The starting design is a nanobody against a putative acyl carrier protein from Corynebacterium. It sits on a mostly helical face of the target, making contact through all three CDR loops and part of its framework. Every structure and effect described here is a prediction from a structural model, plausible but unverified by measurement.

Target sequence: MELSQRLDLGKLGLDATTSDEPAPLEGDTMAQLAGLLVQVGAVEDADEISGTDTLDSLGVDSLTRIELAVRVEEQFGVQIDEGLWNSWATLSDAAAHLDQNSSP

Starting nanobody: QVQLVESGGGLAQAGGSLRLSCAASGRTFSRYIMAWFRQPPGKEREFVAAGVASSPFRYYADSVKGRFTISRDNAKNTVYLQMNSLKPEDTAVYYCAARERARGPYHHEIEYWGQGTQVTVSS

Here is the predicted structure of the unmutated complex.
């Protein structure tokens, strides 16, 4: 029995007919943030996310963080600067700010 | 595909300034996260700065915040790194990098790297 691998190319998104842009995210702000983390490849499953997580605890590299920031801007209609970005210690902090300041 | 060519490196004195350029060719520049990395002598390559065309947000390593600025000229398909208040610790080979924006958890991101340009800061 050969070893089955998670790297099987049949599971890769090589389908050219798949949309490059994901469907609009649903749910509360935390659910939407979890979905964005999946979209940028930071986690495989939104169920892995809790409000106490940080980008460090999730292992998000520097380039993925800028991609995430851009997607947050697009999803919530906000503009992120370095001060705001640094003020979010946890995902709950980010969700709370976005609840108060987003422009749907 | 994207090809990246760095220039502008050289020798600087501590407290001085240099501006690095990275000319990109090939595909649309605006679809990529553009970044600078550096590799100090005998150390691993480390992140310096990044940005995208679609957002004014810029992300910097703590060691360069307030001293370095990433910018771009879309008409020239060129990204810049303005380095001010240089320190001997900034001595490294500086690399320009481009990563296609992520499309999901199973998408394999394609990264492009330039050849690097040497920056040496004397005390």
């Amino acid at each position: 029995m050969e070893l089955s691998q998670r790297l099987d190319l049949g599971k890769l998104g090589l389908d050219a007919t798949t949309s490059d842009e994901p469907a609009p995210l649903e749910g509360d702000t935390m659910a939407q943030l979890a979905g964005l983390l999946v979209q940028v490849g930071a986690v495989e499953d939104a169920d892995e996310i809790s409000g106490t997580d940080t980008l460090d605890s999730l292992g998000v590299d520097s380039l993925t963080r800028i991609e995430l920031a851009v997607r947050v801007e697009e999803q919530f209609g906000v503009q992120i600067d370095e001060g705001l970005w640094n003020s979010w210690a946890t995902l709950s902090d980010a969700a709370a700010h976005l609840d108060q300041n987003s422009s749907p | 595909q994207v090809q990246l060519v760095e220039s502008g490196g050289g020798l600087a004195q501590a407290g001085g300034s240099l501006r690095l350029s990275c000319a990109a060719s090939g595909r649309t520049f605006s679809r990529y996260i553009m970044a600078w990395f550096r590799q100090p002598p005998g150390k691993e390559r480390e992140f310096v700065a990044a940005g995208v065309a679609s957002s004014p947000f810029r992300y910097y390593a703590d060691s360069v915040k307030g001293r370095f600025t990433i910018s771009r000229d879309n008409a020239k398909n060129t990204v810049y790194l303005q380095m001010n208040s240089l320190k001997p610790e900034d001595t490294a080979v500086y690399y320009c990098a481009a990563r296609e924006r992520a499309r999901g958890p199973y998408h394999h991101e394609i990264e492009y790297w330039g050849q690097g340009t040497q920056v040496t800061v004397s005390s």

Numbering runs sequentially along each chain and follows no antibody scheme. The binder's Ile33, Phe37 and Phe47 cover the target's Ser62, Leu63, Ile66 and Glu67. In CDR2, Phe57 lies against the target's Ile66, Ala69, Ile80, Asp81, Glu82 and Trp85. In CDR3, Arg99, Arg101 and Arg103 form salt bridges with the target's Asp61, Glu67 and Glu74, and Asp20, respectively. Each step changes the reference, meaning the best design so far, and is compared with it.

The first step puts histidine in place of Phe57, lysine in place of Arg101 and glycine in place of Ala102, and the predicted association is strongly disfavored. The model cannot place this binder reliably, so there are no new contacts to read. Histidine is more polar than phenylalanine, lysine offers fewer hydrogen bonds than arginine, and glycine loosens a loop. Any of these could contribute.

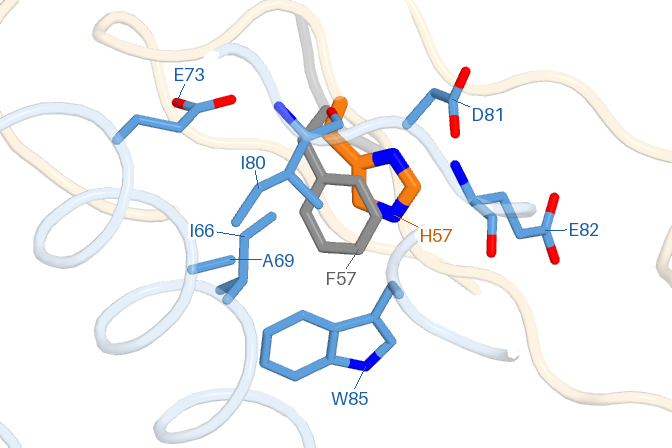
Histidine in place of Phe57, laid onto the earlier pose near the target's Ile66, Ala69 and Trp85, with the old side chain gray, the new one orange and target residues blue. These views use one predicted model apiece and draw its polar contacts as dashes; the text counts only contacts that most of the models share.

Next comes isoleucine in place of Val52, and the prediction, in a word, is neutral. Both side chains only graze the target's Ile66 and Val70, so the extra carbon adds no firm packing. The binder's Pro56 also slips off the target's Gln79.

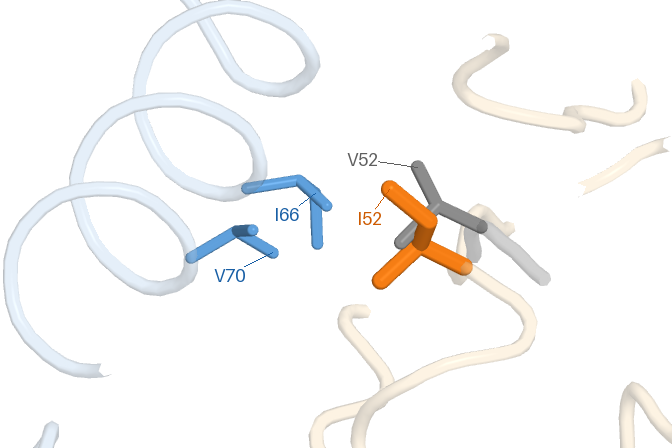
Isoleucine in place of Val52, beside the target's Ile66 and Val70.

With phenylalanine in place of Pro105, the computed effect on binding is neutral. The ring keeps proline's contact with the target's Val38 and adds Pro22 and Gln39. Nearby, the binder's Gly104 and Tyr106 gain backbone hydrogen bonds, while Arg103 stops packing on the target's Asp20. More contacts do not necessarily make a better design.

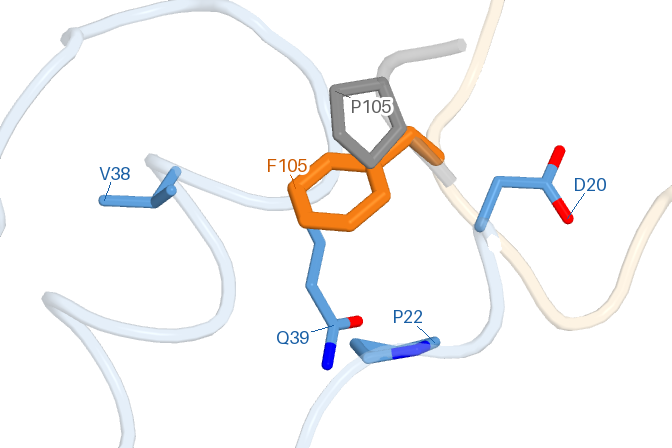
Phenylalanine in place of Pro105 near the target's Pro22, Val38 and Gln39, with the old binder laid onto the new pose.

If tryptophan goes in place of Tyr59, binding is expected to stay about the same. Tyrosine packs on the target's Ser62 and Arg65 and hydrogen-bonds to the latter. Tryptophan trades these for Ile66, Glu82, Trp85 and Asn86, while the binder's Asp62 comes near the like-charged Glu82 of the target. Gains and losses may roughly cancel.

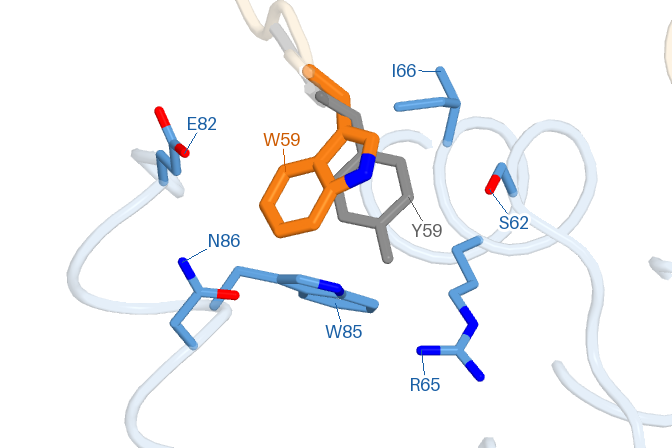
Tryptophan in place of Tyr59, among the target's Ser62, Arg65, Ile66 and Trp85.

For lysine in place of Arg103, the model's call is neutral. The salt bridge to the target's Asp20 disappears and lysine merely brushes Arg71, while the binder's Ala102 gains a backbone hydrogen bond to the target's Glu67. That bridge therefore seems dispensable, as exposed ion pairs often are.

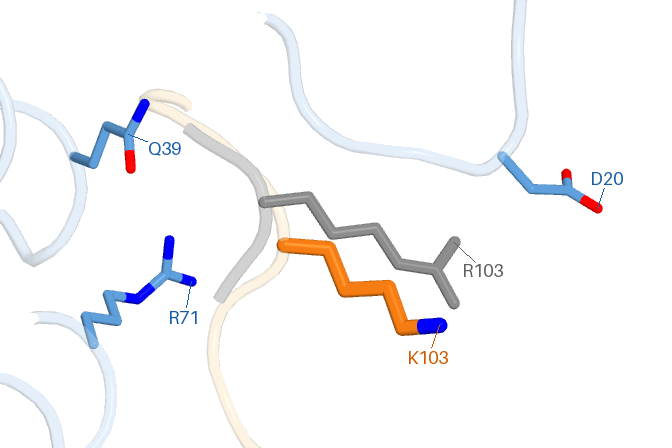
Lysine in place of Arg103, with the target's Asp20, Gln39 and Arg71.

Introduced alone, valine in place of Phe57 is a predicted setback, and no dependable pose emerges. Valine is hydrophobic but probably too short to span the target's patch from Ile66 to Trp85. The starting design remains the reference.

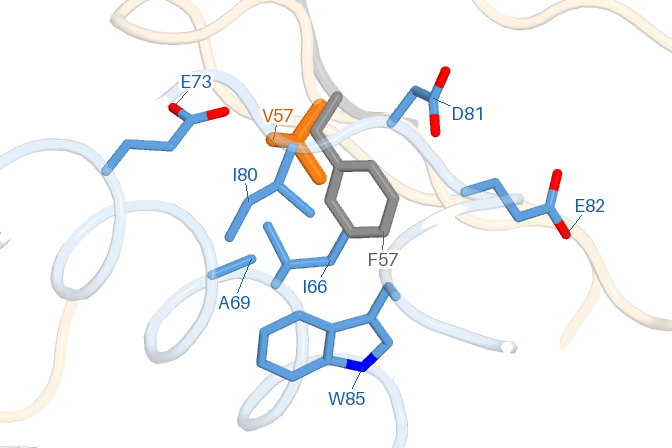
Valine in place of Phe57, with the target's Ile66, Ala69, Ile80 and Trp85.

For the binder carrying proline in place of Ala102, the modelled association is favored over the reference. Proline keeps the backbone hydrogen bond to the target's Arg71 and adds packing on Val40 and Glu67. Its ring may also steady CDR3. Elsewhere, the binder's Ala35 reaches the target's Leu63 and Ser55 reaches Val70, while Arg101 loses both its bridge to Glu74 and its closeness to the like-charged Arg71. This design becomes the reference.

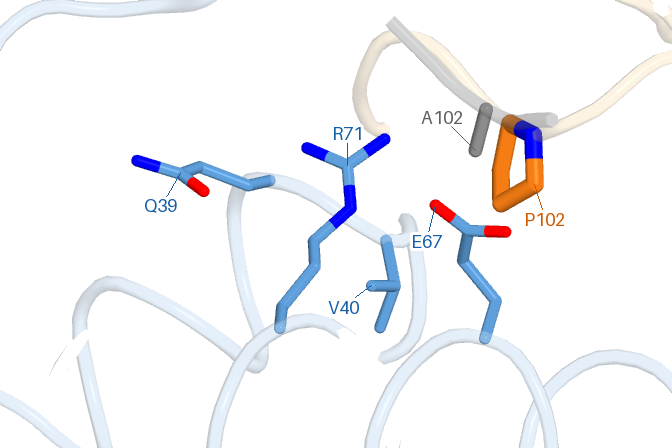
Proline in place of Ala102, beside the target's Val40, Glu67 and Arg71.

The following step combines arginine in place of Ser55, phenylalanine in place of Pro56 and leucine in place of Arg101. In short, the prediction is far worse, with no reliable pose. Serine's hydrogen bond to the target's Glu73 and arginine's bridge to Glu67 are both at stake, and added bulk may crowd CDR2, but the causes cannot be separated.

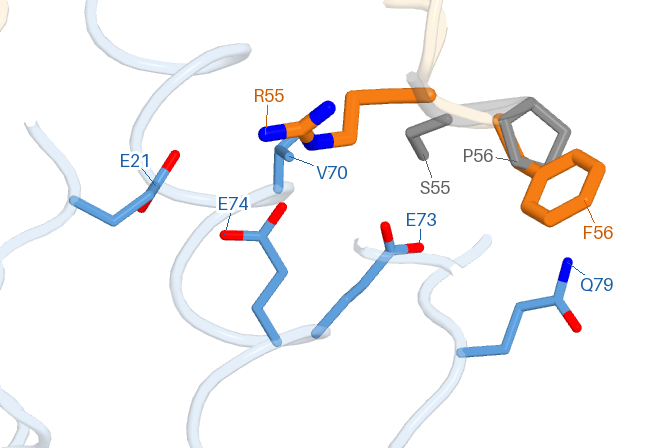
Arginine in place of Ser55 and phenylalanine in place of Pro56, laid onto the earlier pose near the target's Val70, Glu73 and Gln79.

With arginine in place of Gly104, the computed effect is strongly unfavorable. In the reference, glycine makes a backbone-to-backbone hydrogen bond with the target's Gln39. Arginine gives this up for a salt bridge to Asp20, and the binder's Pro102 and Pro105 come away from the target's Val40 and Gly41. A side chain here may keep the loop from lying close.

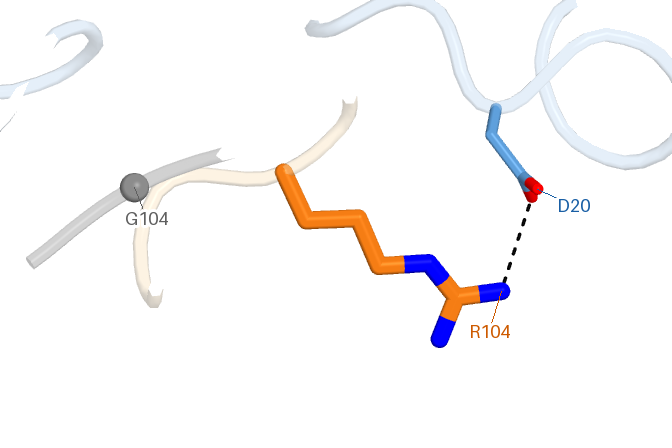
Arginine in place of Gly104 near the target's Asp20, with the old binder laid onto the new pose.

If aspartate goes in place of Gly104, binding is expected to weaken. The backbone bond to the target's Gln39 is lost again, leaving only a glancing contact. Since both charges fare poorly, the likelier explanation is that this turn depends on glycine's small size or backbone freedom.

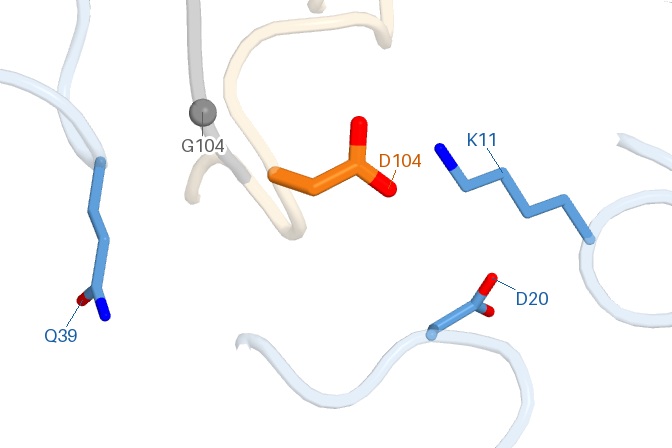
Aspartate in place of Gly104 near the target's Asp20 and Gln39, with the old binder laid onto the new pose.

For valine in place of Gly51, the model's call is unfavorable. Glycine grazes the target's Ile66, whereas valine makes no lasting contact. The binder's Ala35, Tyr59 and Lys65 lose interactions with the target's Leu63, Ser62 and Glu82, respectively, which suggests that the branched side chain disturbs how CDR2 sits.

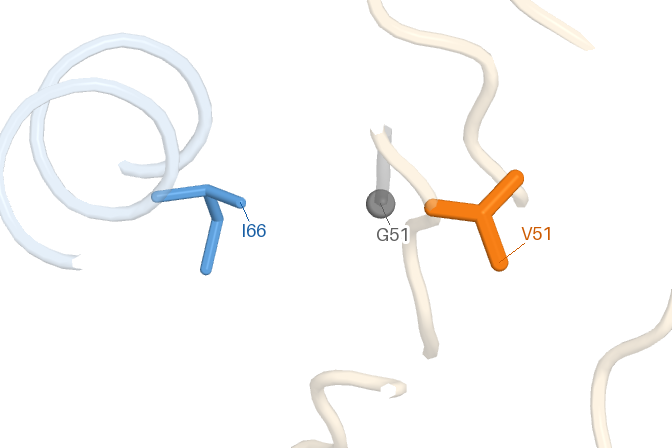
Valine in place of Gly51, near the target's Ile66.

Introduced into the reference that now carries Pro102, isoleucine in place of Val52 is a predicted improvement. Valine only skims the target's Ile66, Glu67 and Val70, but isoleucine packs on all three. The same swap was neutral earlier, so proline may seat the binder where an extra carbon can reach. The swap is kept, although the binder's Arg101 again nears the target's Arg71.

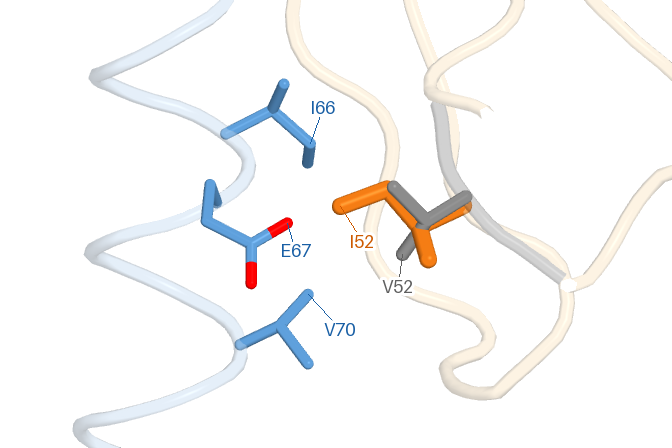
Isoleucine in place of Val52, beside the target's Ile66, Glu67 and Val70.

For the binder carrying arginine in place of Pro102, the modelled association is strongly disfavored. Arginine makes backbone hydrogen bonds to the target's Glu67 and Arg71 but loses proline's packing on Val40 and Glu67. The binder's Ile52 also leaves the target's Ile66 and Glu67, supporting the idea that the two positions cooperate.

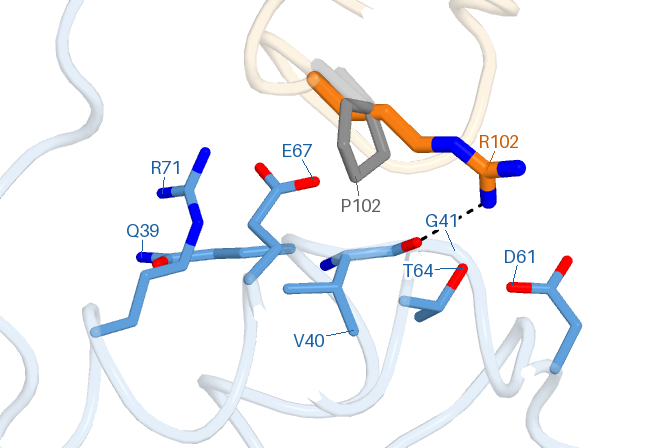
Arginine in place of Pro102, among the target's Val40, Glu67 and Arg71.

Another step puts leucine in place of Pro102, serine in place of Arg103 and glycine in place of Pro105. In a word, the prediction is worse. The pose shifts, leucine and serine make no stable contact, and glycine gives up proline's packing on the target's Val38 and Glu44. Removing both prolines may leave CDR3 too flexible, though no swap is isolated.

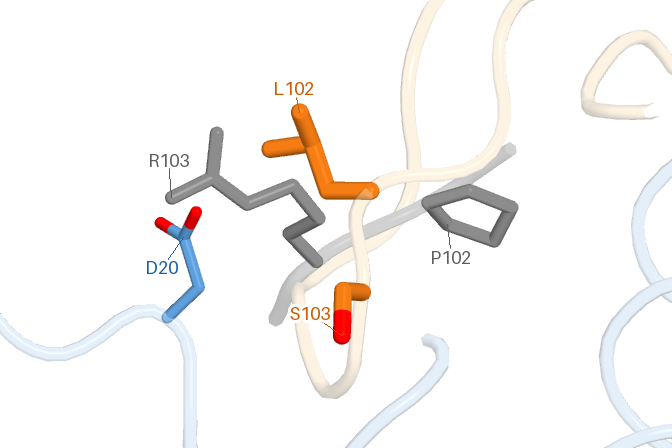
Leucine in place of Pro102 and serine in place of Arg103 near the target's Asp20, with the old binder laid onto the new pose.

With isoleucine in place of Phe29, aspartate in place of Ser30 and valine in place of Pro56, the computed effect is favorable. Neither CDR1 position holds a contact before or after, and valine only brushes the target's Gln79. The contacts do not explain the gain, and no single swap can be credited. All three enter the reference.

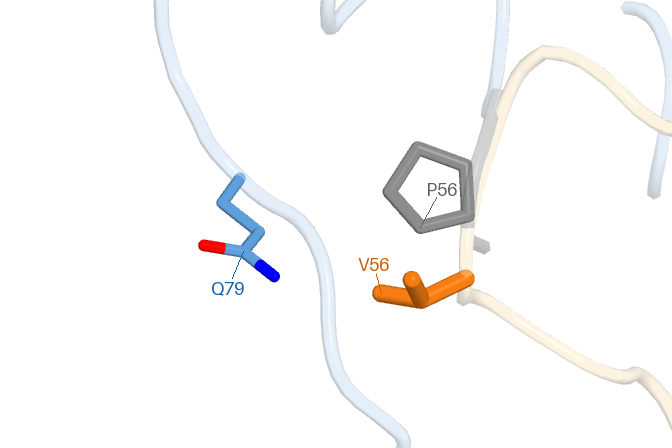
Valine in place of Pro56, near the target's Gln79.

If leucine goes in place of Ile33, glycine in place of Ser54 and serine in place of Gly104, binding is expected to weaken sharply. Leucine extends its packing from the target's Leu63 to Ile66 and Glu67, but the binder's Ala35 and Phe47 lose Leu63. Position 54 loses its faint contacts, and position 104 its backbone bond to the target's Gln39. That last loss echoes the other glycine replacements at 104, though it may not act alone.

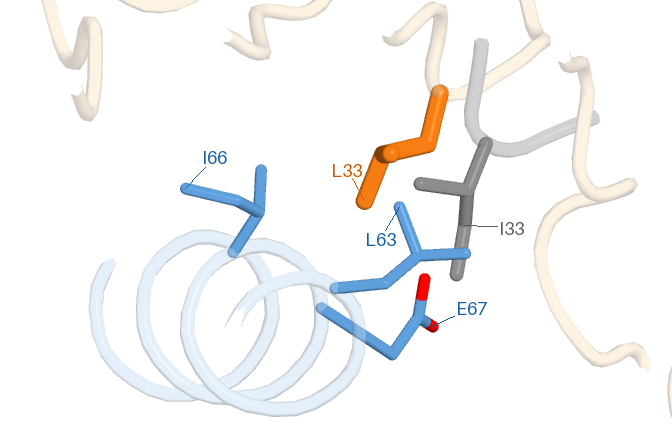
Leucine in place of Ile33, beside the target's Leu63, Ile66 and Glu67.

For glutamate in place of His108, the model's call is neutral. Neither residue keeps contact with the target, which probably explains the tolerance. The binder's Tyr59 gains packing on the target's Trp85, but the reference stands.

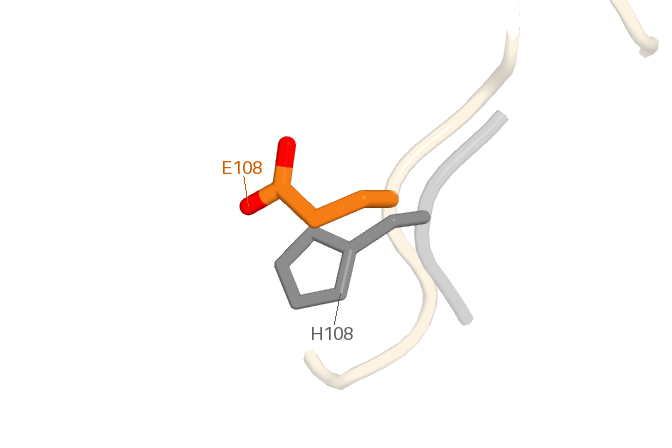
Glutamate in place of His108, with no target residue close enough to draw.

Introduced together, asparagine in place of Tyr59, aspartate in place of Pro102 and histidine in place of Gly104 are a predicted setback. Asparagine hydrogen-bonds to the backbone of the target's Ser62 and still packs on Ile66, but leaves Arg65. Aspartate bonds through its backbone to the target's Glu67 while losing Val40 and Arg71, and histidine loses Gln39. The new hydrogen bonds apparently cannot make up for the combined losses.

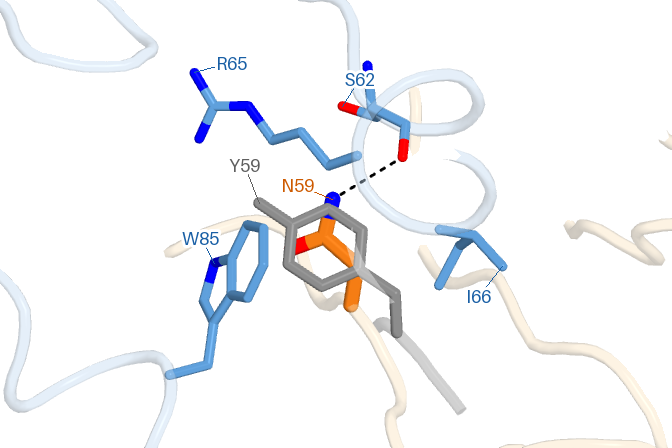
Asparagine in place of Tyr59, with the target's Ser62, Arg65 and Ile66.

For the binder carrying threonine in place of Ile52, leucine in place of Pro102 and glycine in place of Pro105, the modelled association is strongly disfavored. The smaller, more polar threonine only skims the target's Ile66 and Val70. Leucine keeps the backbone bond to Arg71 without proline's packing, and glycine loses Val38 and Glu44. The pose shifts and the binder's Gly104 loses its bond to the target's Gln39, so the damage may well be shared.

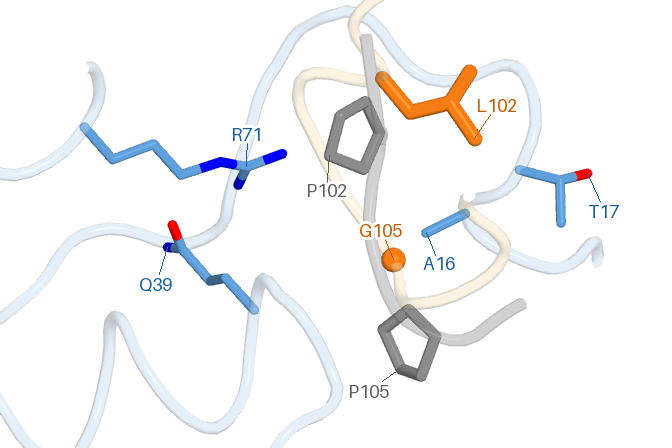
Leucine in place of Pro102 and glycine in place of Pro105 near the target's Gln39 and Arg71, with the old binder laid onto the new pose.

The best design overall carries Ile29, Asp30, Ile52, Val56 and Pro102. It is predicted to bind far better than the start, and its interface is modelled with confidence.

Final nanobody: QVQLVESGGGLAQAGGSLRLSCAASGRTIDRYIMAWFRQPPGKEREFVAAGIASSVFRYYADSVKGRFTISRDNAKNTVYLQMNSLKPEDTAVYYCAARERPRGPYHHEIEYWGQGTQVTVSS

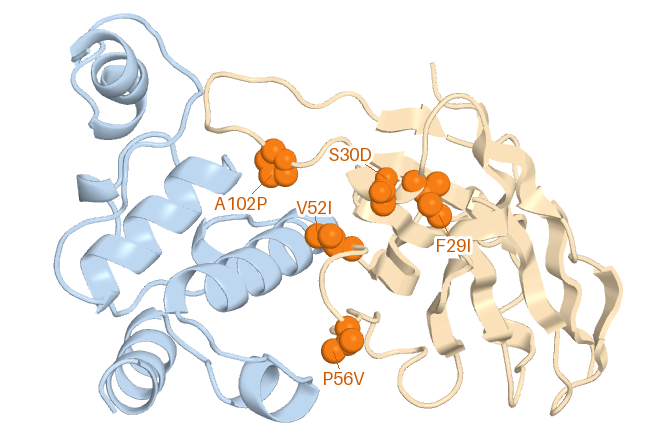
The final complex, with the target pale blue, the binder pale orange and side chains that differ from the start as orange spheres.

For this target, the predictions favor close hydrophobic cover of the helix bearing Leu63, Ile66 and Val70. The binder supplies it through Ile33, Ala35, Phe37 and Phe47 around the target's Leu63, a large aromatic ring at 57, and isoleucine at 52 when Pro102 is present. Position 59 accepts tyrosine or tryptophan. In CDR3, the predictions favor proline at 102 against the target's Val40 and Glu67, glycine at 104 for the backbone bond to Gln39, and proline at 105 on Val38, where phenylalanine was also tolerated in the starting design.

Around this core, the binder's Lys65, Arg99 and Arg101 pair with the target's Glu82, Asp61 and Glu67, and Ser55 bonds to Glu73, though none of these binder residues was swapped alone. Positions 103 and 108 tolerate the changes tried. The predictions argue against shrinking Phe57, putting valine at 51, replacing Pro102 or Gly104, and chasing a salt bridge to the target's Asp20 at the cost of the loop's close fit.